Researcher: How does a nanobody grip a small patch of helix and loop that is largely polar and rich in acidic side chains, all of which water already satisfies? The target is a bacterial carrier domain-containing protein.

Target sequence: MDTQTILDQLSLIFQEILKRDNIALTSETTAQDVEGWNSLTNMLLISRIEKEFNVHFTFRDIVRFKNVGDICSAILTKTK

Starting nanobody: QVQLVESGGGVVQPGRSLRLSCAASGFTPSIESMGWYRQAPGKQRELVARINLRKGITNYADSVKGRFTISRDNSKNTMYLQMNSLKPEDTAVYYCAANEKLSPSLKYFHWGQGTQVTVSS

Backbone model:
Amino acid sequence: MDTQTILDQLSLIFQEILKRDNIALTSETTAQDVEGWNSLTNMLLISRIEKEFNVHFTFRDIVRFKNVGDICSAILTKTK
Amino acid sequence: QVQLVESGGGVVQPGRSLRLSCAASGFTPSIESMGWYRQAPGKQRELVARINLRKGITNYADSVKGRFTISRDNSKNTMYLQMNSLKPEDTAVYYCAANEKLSPSLKYFHWGQGTQVTVSS
């Protein structure tokens, strides 16, 4: 599984959870780029991502995510 | 304005083949890639195959590798999905999509209307 595939899947998850029809993510996307991405919805997104990729993010992981690229990297590390 | 129109869906028996087409118009230089996504009843839409328009690099979902092939005819501005050895689990609505770069940090999906593929005996 590569980064672009993860980005495509994350984009679909973000569209579902945030109810934003056509948003697509890059590795550089931050919460400031996406209306509706806040502390509450972030936890919903994290939970849905954990289910989709069958991974677990620790609290330390979550607080360190600065952009979508960090989430992709964590997924890649945890799915080896 | 970007417009995507899918065709080629239908009902087929397991083991058979279908070829989906996506006619595209209104592209700008900011369109970076195209792809096929599918959504089965009760499931979330998933990536099937993607092609980068400049480099030609392709990506496939693991569930379709070796069976499906994405290709593009630049002269007709048309993208294809050749689906071989079809299985009942391939049953879904298939969507053509184009990804447009809006900024370094945000992109936009352009979606087609979808075409139904049903694999059943």
């Amino acid at each position: 599984m590569d980064t672009q595939t993860i980005l495509d899947q994350l984009s679909l998850i973000f569209q579902e959870i945030l109810k934003r029809d056509n948003i697509a993510l890059t590795s550089e996307t931050t919460a400031q780029d996406v209306e509706g991405w806040n502390s509450l919805t972030n936890m919903l997104l994290i939970s849905r991502i954990e289910k989709e990729f069958n991974v677990h993010f620790t609290f330390r992981d979550i607080v360190r995510f600065k952009n979508v690229g960090d989430i992709c990297s964590a997924i890649l590390t945890k799915t080896k | 304005q970007v417009q995507l129109v899918e065709s080629g869906g239908g009902v087929v028996q397991p083991g058979r083949s279908l070829r989906l087409s996506c006619a595209a118009s209104g592209f700008t230089p900011s369109i970076e890639s195209m792809g096929w996504y599918r959504q089965a009843p009760g499931k979330q839409r998933e990536l099937v195959a993607r092609i980068n328009l400049r480099k030609g690099i392709t990506n496939y979902a693991d569930s379709v590798k070796g069976r499906f092939t994405i290709s593009r005819d630049n002269s007709k501005n048309t993208m294809y999905l050749q689906m071989n050895s079809l299985k009942p689990e391939d049953t879904a609505v298939y969507y053509c999509a184009a990804n447009e770069k809006l900024s370094p940090s945000l992109k936009y999906f352009h979606w087609g209307q979808g075409t139904q593929v049903t694999v059943s005996s």

Modeller: It has to offer partners good enough to replace that water. Every structure and binding change here is a computed prediction, with nothing measured at the bench. Each mutant is built on and compared with the incumbent, the best design so far. Numbering runs sequentially along each chain, without an antibody scheme.

Researcher: Is there any binding benefit from R50->F in the binder's CDR2?

Modeller: The starting design has no reliable placement on the target, so R50's partners are unknown. The mutation is a predicted liability, and R50 stays. The mutant's placement is also uncertain, so contacts cannot explain the loss.

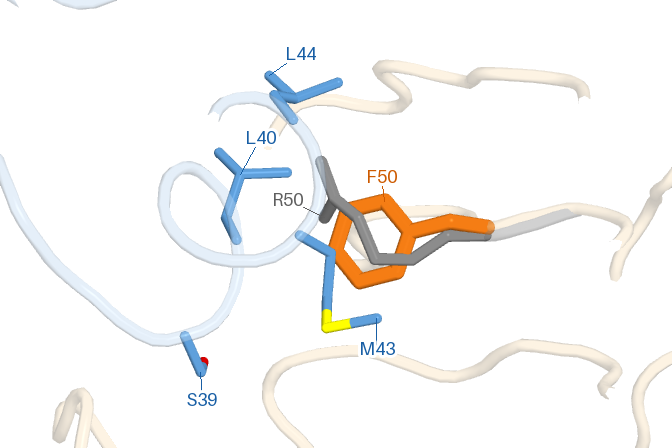
R50->F, with the old binder laid onto the new pose near target S39, L40, M43 and L44 (old side chain gray, new orange, target residues blue). The close-ups each come from a single predicted structure, whose polar contacts are dashed; a bond that most other predictions lack is treated as absent in the text.

Researcher: Does Y108->E in CDR3 improve affinity?

Modeller: Y108's partners are equally unclear. Predicted affinity drops, so the start remains the incumbent. There is still no dependable pose, though an added negative charge may suit this acidic target poorly.

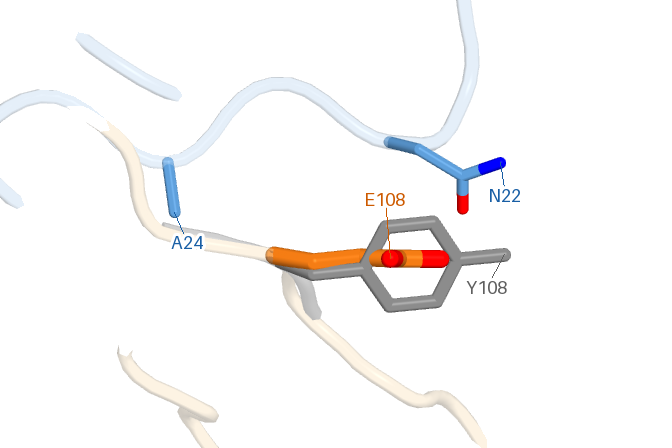
Y108->E beside target N22 and A24.

Researcher: Were that same tyrosine changed by Y108->R, how would the binder fare?

Modeller: Likely better, and this becomes the incumbent. The model now settles on a pose, with R108 resting against target N22. It forms no salt bridge, so I infer a broader attraction between its positive charge and the acidic surface.

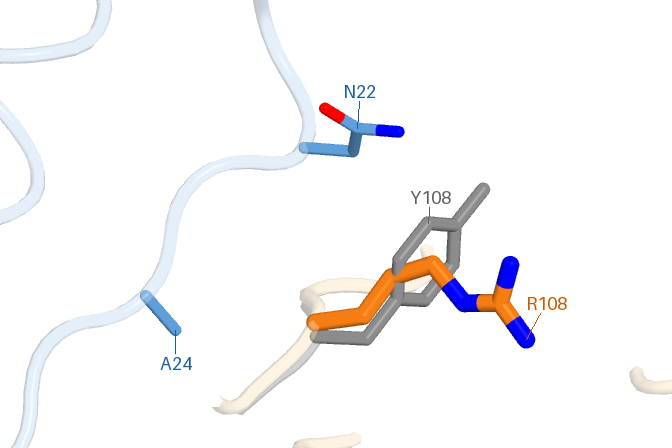
Y108->R beside target N22 and A24.

Researcher: Any benefit from S105->A in CDR3?

Modeller: S105 lies against target E28 and hydrogen-bonds to D33, with a backbone bond to T29. Neither benefit nor harm is predicted, so serine stays. Alanine loses only the bond to target D33, which suggests the hydroxyl is dispensable.

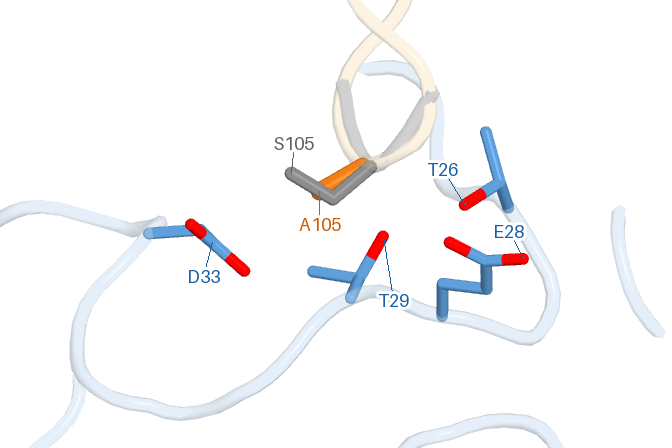
S105->A with target T26, E28, T29 and D33.

Researcher: Tell me whether K107->G in CDR3 improves affinity.

Modeller: K107 leans on target A24 and T26 and shares a backbone-to-backbone hydrogen bond with A24. Predicted affinity improves greatly, and G107 joins R108 in the incumbent. Glycine keeps just the backbone bond. Shedding the long side chain may let the two loops fit together with less strain.

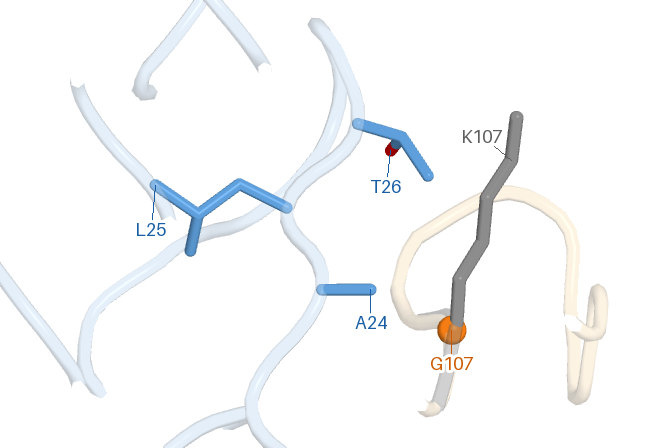
K107->G with target A24, L25 and T26.

Researcher: How would the binder fare with K55->S in CDR2?

Modeller: K55 has no consistent contact with the target. The mutant is likely on par with the incumbent and is not kept. Serine finds no partner either, so this position seems to lie outside the interface.

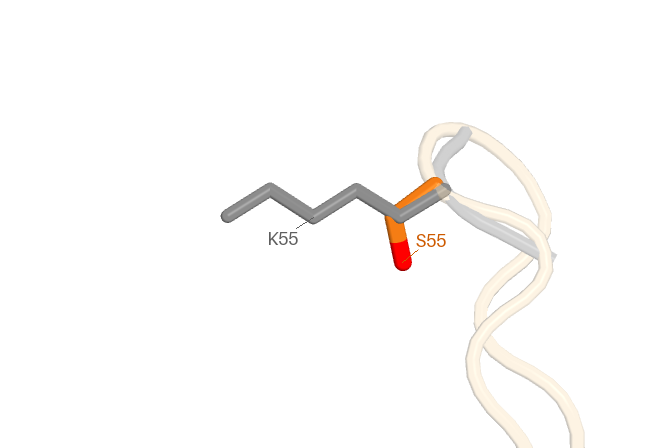
K55->S, with no target residue close enough to draw.

Researcher: Is anything gained from R50->H?

Modeller: In the incumbent, R50 lies against target Q4 and D8, both helical, and forms a salt bridge with D8. The mutation is a severe predicted liability. Histidine only grazes those residues, while binder N59 loses its hydrogen bond to target D2 and binder W111 its contact with target D21. Shorter and mostly uncharged, histidine probably cannot replace the ion pair.

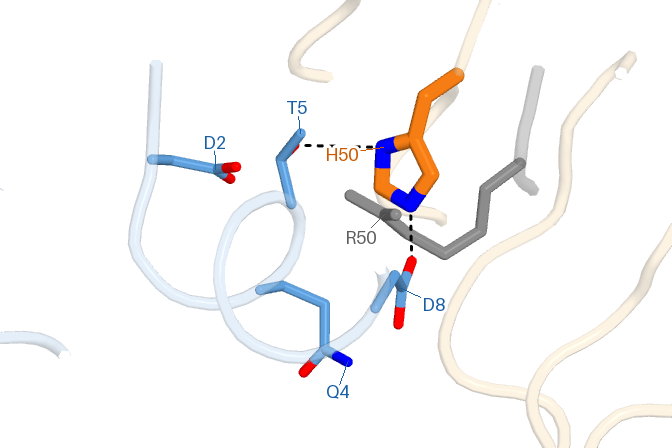
R50->H with target D2, Q4, T5 and D8.

Researcher: Does S105->Q, at the serine touching target E28, T29 and D33, raise affinity?

Modeller: No, computed affinity is steady, and the incumbent stands. Glutamine keeps the backbone bond to target T29, leaves E28 and touches D33 without a hydrogen bond. The side-chain contacts again look optional.

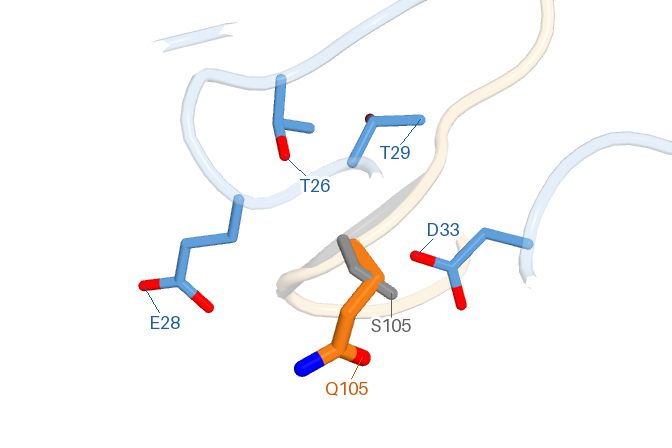
S105->Q with target T26, E28, T29 and D33.

Researcher: Were CDR3 to carry P104->D, how would it compare?

Modeller: P104 makes a backbone hydrogen bond to target T26. The mutant is likely level with the incumbent, so proline stays. Aspartate preserves that bond, which presumably needs no particular side chain. Binder R50 loses its packing against target D8, at no evident cost.

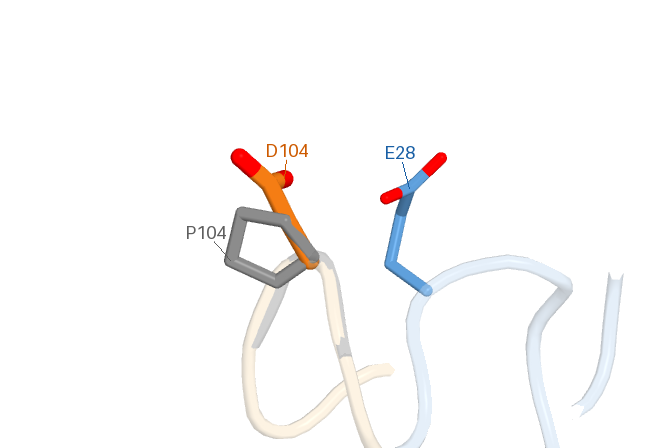
P104->D beside target E28.

Researcher: Any benefit from S105->G, removing the side chain that reaches target D33?

Modeller: No benefit and no harm in the prediction, and it is not adopted. Glycine gives up target E28 and D33 but keeps the backbone bond to T29, as every variant here does. Binder R50 also gains a hydrogen bond to the backbone of target Q4, without apparent reward.

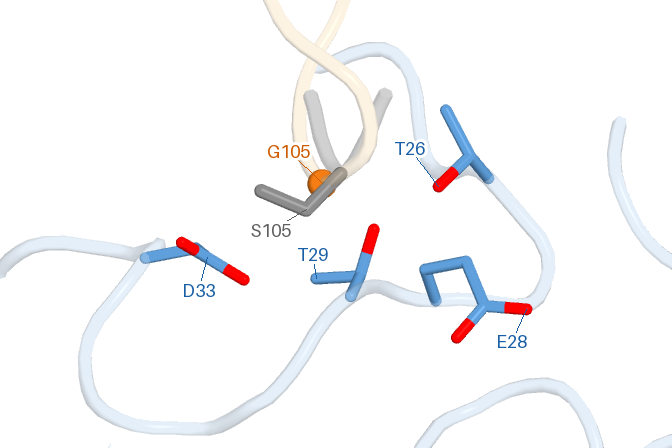
S105->G with target T26, E28, T29 and D33.

Researcher: Does L106->Y in CDR3 strengthen binding?

Modeller: L106 only brushes target A24, T26, T29, D33 and V34. Modelled affinity holds steady, so leucine remains. Tyrosine skims the same residues except V34. Neither side chain seems buried enough to matter much.

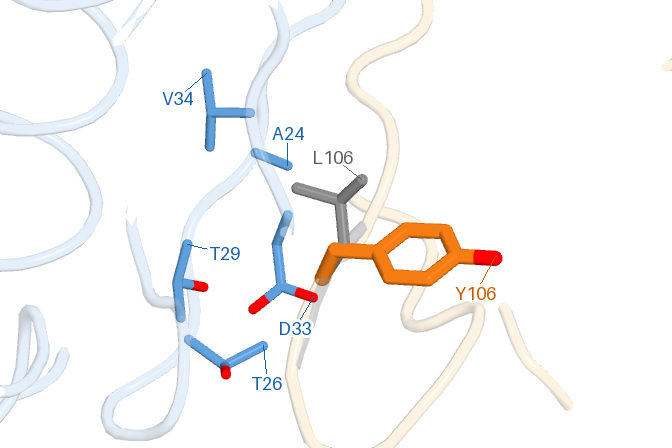
L106->Y with target A24, T26, T29, D33 and V34.

Researcher: How would G107->A fare, given the glycine's backbone bond with target A24?

Modeller: Likely on par with the incumbent, which keeps glycine. Alanine rests against target A24, though the backbone bond no longer appears. A methyl group seems to fit, and its packing may offset the lost bond.

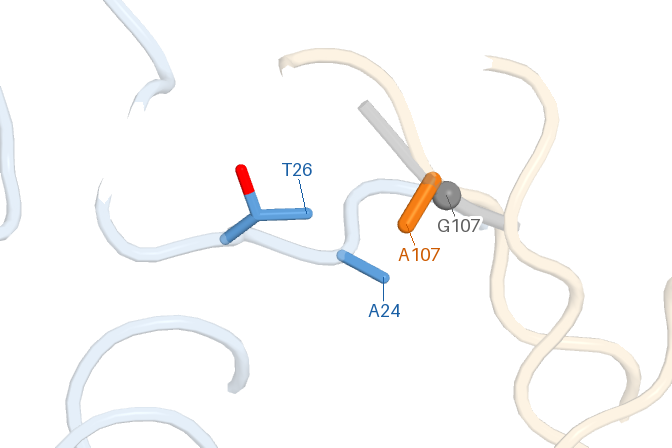
G107->A with target A24 and T26.

Researcher: Any benefit from R108->F, where the arginine lies against target N22?

Modeller: None. It is a large predicted liability, and the binder can no longer be placed reliably. With the starting tyrosine, that makes two aromatic residues faring worse than arginine here, so bulk probably cannot stand in for charge.

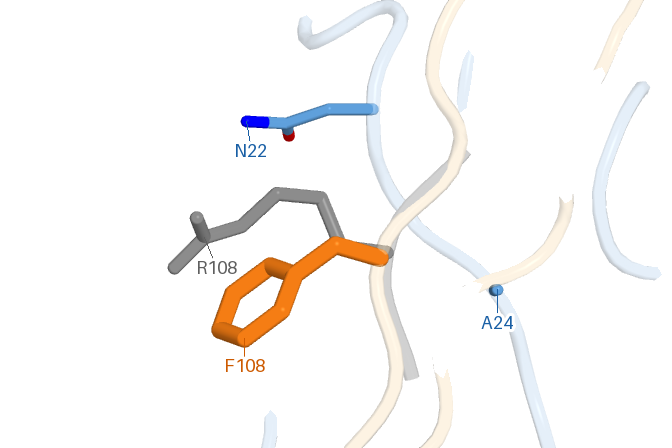
R108->F, with the mutant laid onto the earlier design's pose beside target N22 and A24.

Researcher: Does R50->K improve affinity, at the arginine that touches target Q4 and pairs with D8?

Modeller: No, expected affinity is about the same, and arginine stays. Lysine keeps the packing and salt bridge with target D8, but the Q4 contact goes, as does binder N59's bond to target D2. Set beside histidine, this points to the salt bridge as what counts.

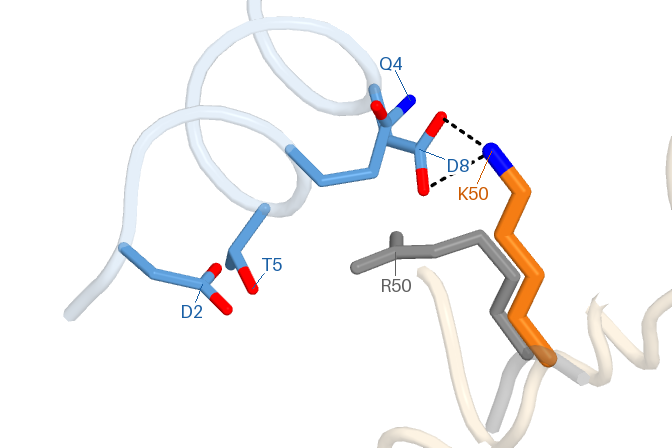
R50->K with target D2, Q4, T5 and D8.

Researcher: Were the binder to carry F109->Y in CDR3, how would it do?

Modeller: F109 sits against target S11, N22 and A24, and its backbone hydrogen-bonds with that of N22. The mutant is likely worse than the incumbent. Tyrosine keeps all this, touches target I23 and hydrogen-bonds to D8, but binder W111 loses its packing against target D21. The new bond may not repay the cost of stripping water from the hydroxyl.

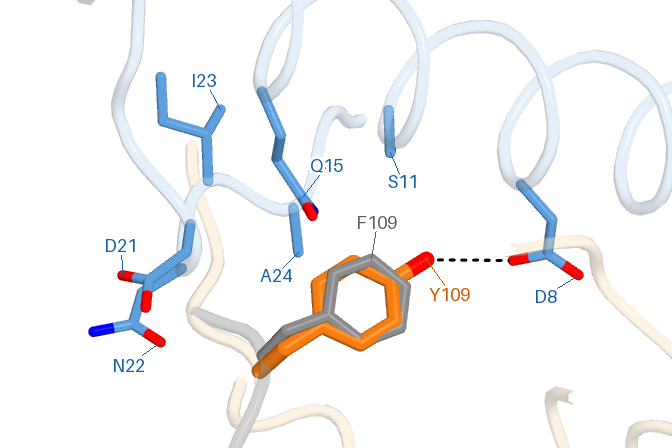
F109->Y with target D8, S11, Q15, D21, N22, I23 and A24.

Researcher: Is there a benefit from G107->S, where glycine has only its backbone bond with target A24?

Modeller: No, the prediction makes it a liability. Serine keeps that bond and adds packing against A24, so the contacts alone do not explain it. Since alanine is tolerated, perhaps anything larger or more polar sits awkwardly between the loops.

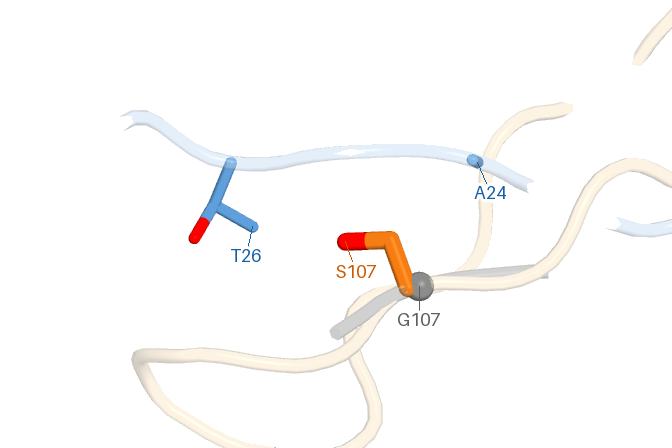
G107->S with target A24 and T26.

Researcher: Tell me whether N99->I in CDR3 improves affinity.

Modeller: N99 makes only glancing contact with target A24. Predicted affinity improves greatly, and I99 enters the incumbent. Isoleucine also just brushes A24, but binder framework residue Y37 gains a hydrogen bond to target D8. The effect looks indirect: a branched hydrophobic residue at the base of CDR3 may steady the loop and help seat the framework.

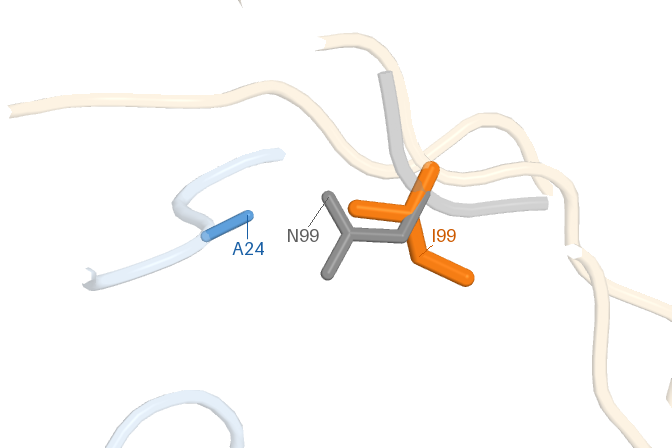
N99->I beside target A24.

Researcher: How would R108->K fare, replacing the arginine that rests on target N22?

Modeller: Likely on par with the new incumbent, so arginine is retained. Lysine makes the same contact. Both cations serve, unlike glutamate or the aromatics, which supports charge as the explanation.

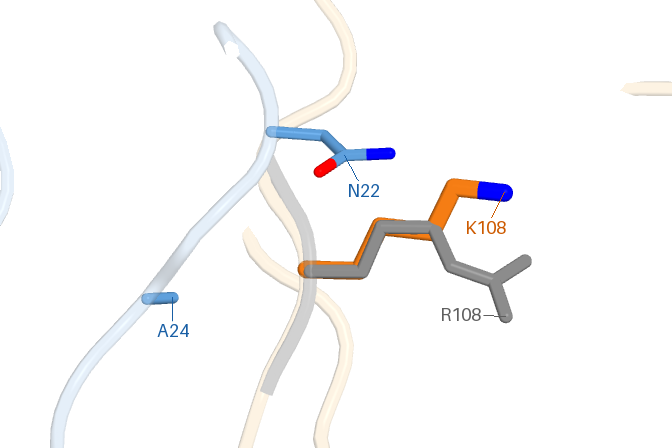
R108->K beside target N22 and A24.

Researcher: With I99 in place, is there any benefit from F109->Y?

Modeller: F109 now lies against target N22, I23 and A24, still with its backbone bond to N22. Tyrosine is again a predicted liability. It adds contact with target S11 and a hydrogen bond to D8, while binder Y37 loses its own bond to D8. The two tyrosines may compete for one carboxylate, though the earlier loss suggests the hydroxyl is costly regardless.

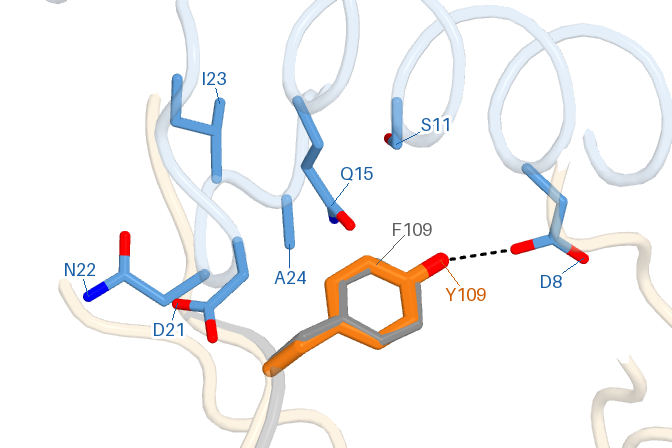
F109->Y in the I99 background, with target D8, S11, Q15, D21, N22, I23 and A24.

Researcher: Which design ranks highest overall?

Modeller: The one carrying Y108->R + K107->G + N99->I. It is predicted to bind far better than the start, with a confidently modelled interface.

Its sequence: QVQLVESGGGVVQPGRSLRLSCAASGFTPSIESMGWYRQAPGKQRELVARINLRKGITNYADSVKGRFTISRDNSKNTMYLQMNSLKPEDTAVYYCAAIEKLSPSLGRFHWGQGTQVTVSS

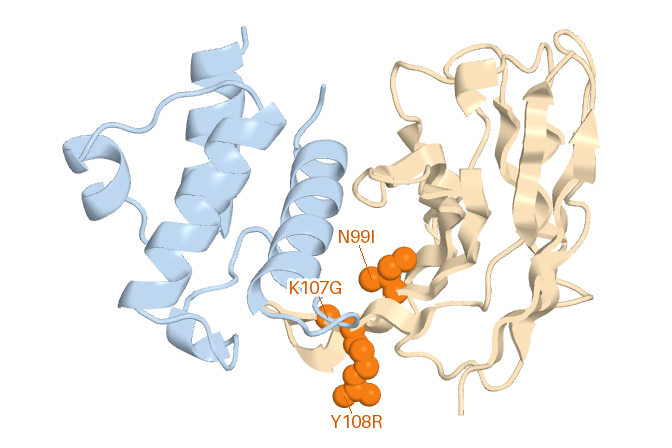
The whole final complex, with the target pale blue, the binder pale orange and the side chains that differ from the start as orange spheres.

Researcher: What does this target want from a binder?

Modeller: The predictions favor a CDR3 that follows the target's loop through backbone hydrogen bonds, from binder P104, S105, G107 and F109 to target T26, T29, A24 and N22 respectively. CDR2 and the framework cover the neighboring helix, where binder R50, Y37 and L47 converge on target D8. Binder N59, Q44 and W111 add hydrogen bonds to target D2, R48 and the D21 backbone, though no mutant tests those positions.

For the binder's side chains, they favor arginine or lysine at 50 and 108, glycine or alanine at 107, isoleucine over asparagine at 99 and phenylalanine at 109. Positions 55 and 104 to 106 tolerate the substitutions tried. They disfavor histidine or phenylalanine at 50, acidic or aromatic residues at 108, lysine or serine at 107, and tyrosine at 109, where an extra hydrogen bond comes with weaker predicted binding.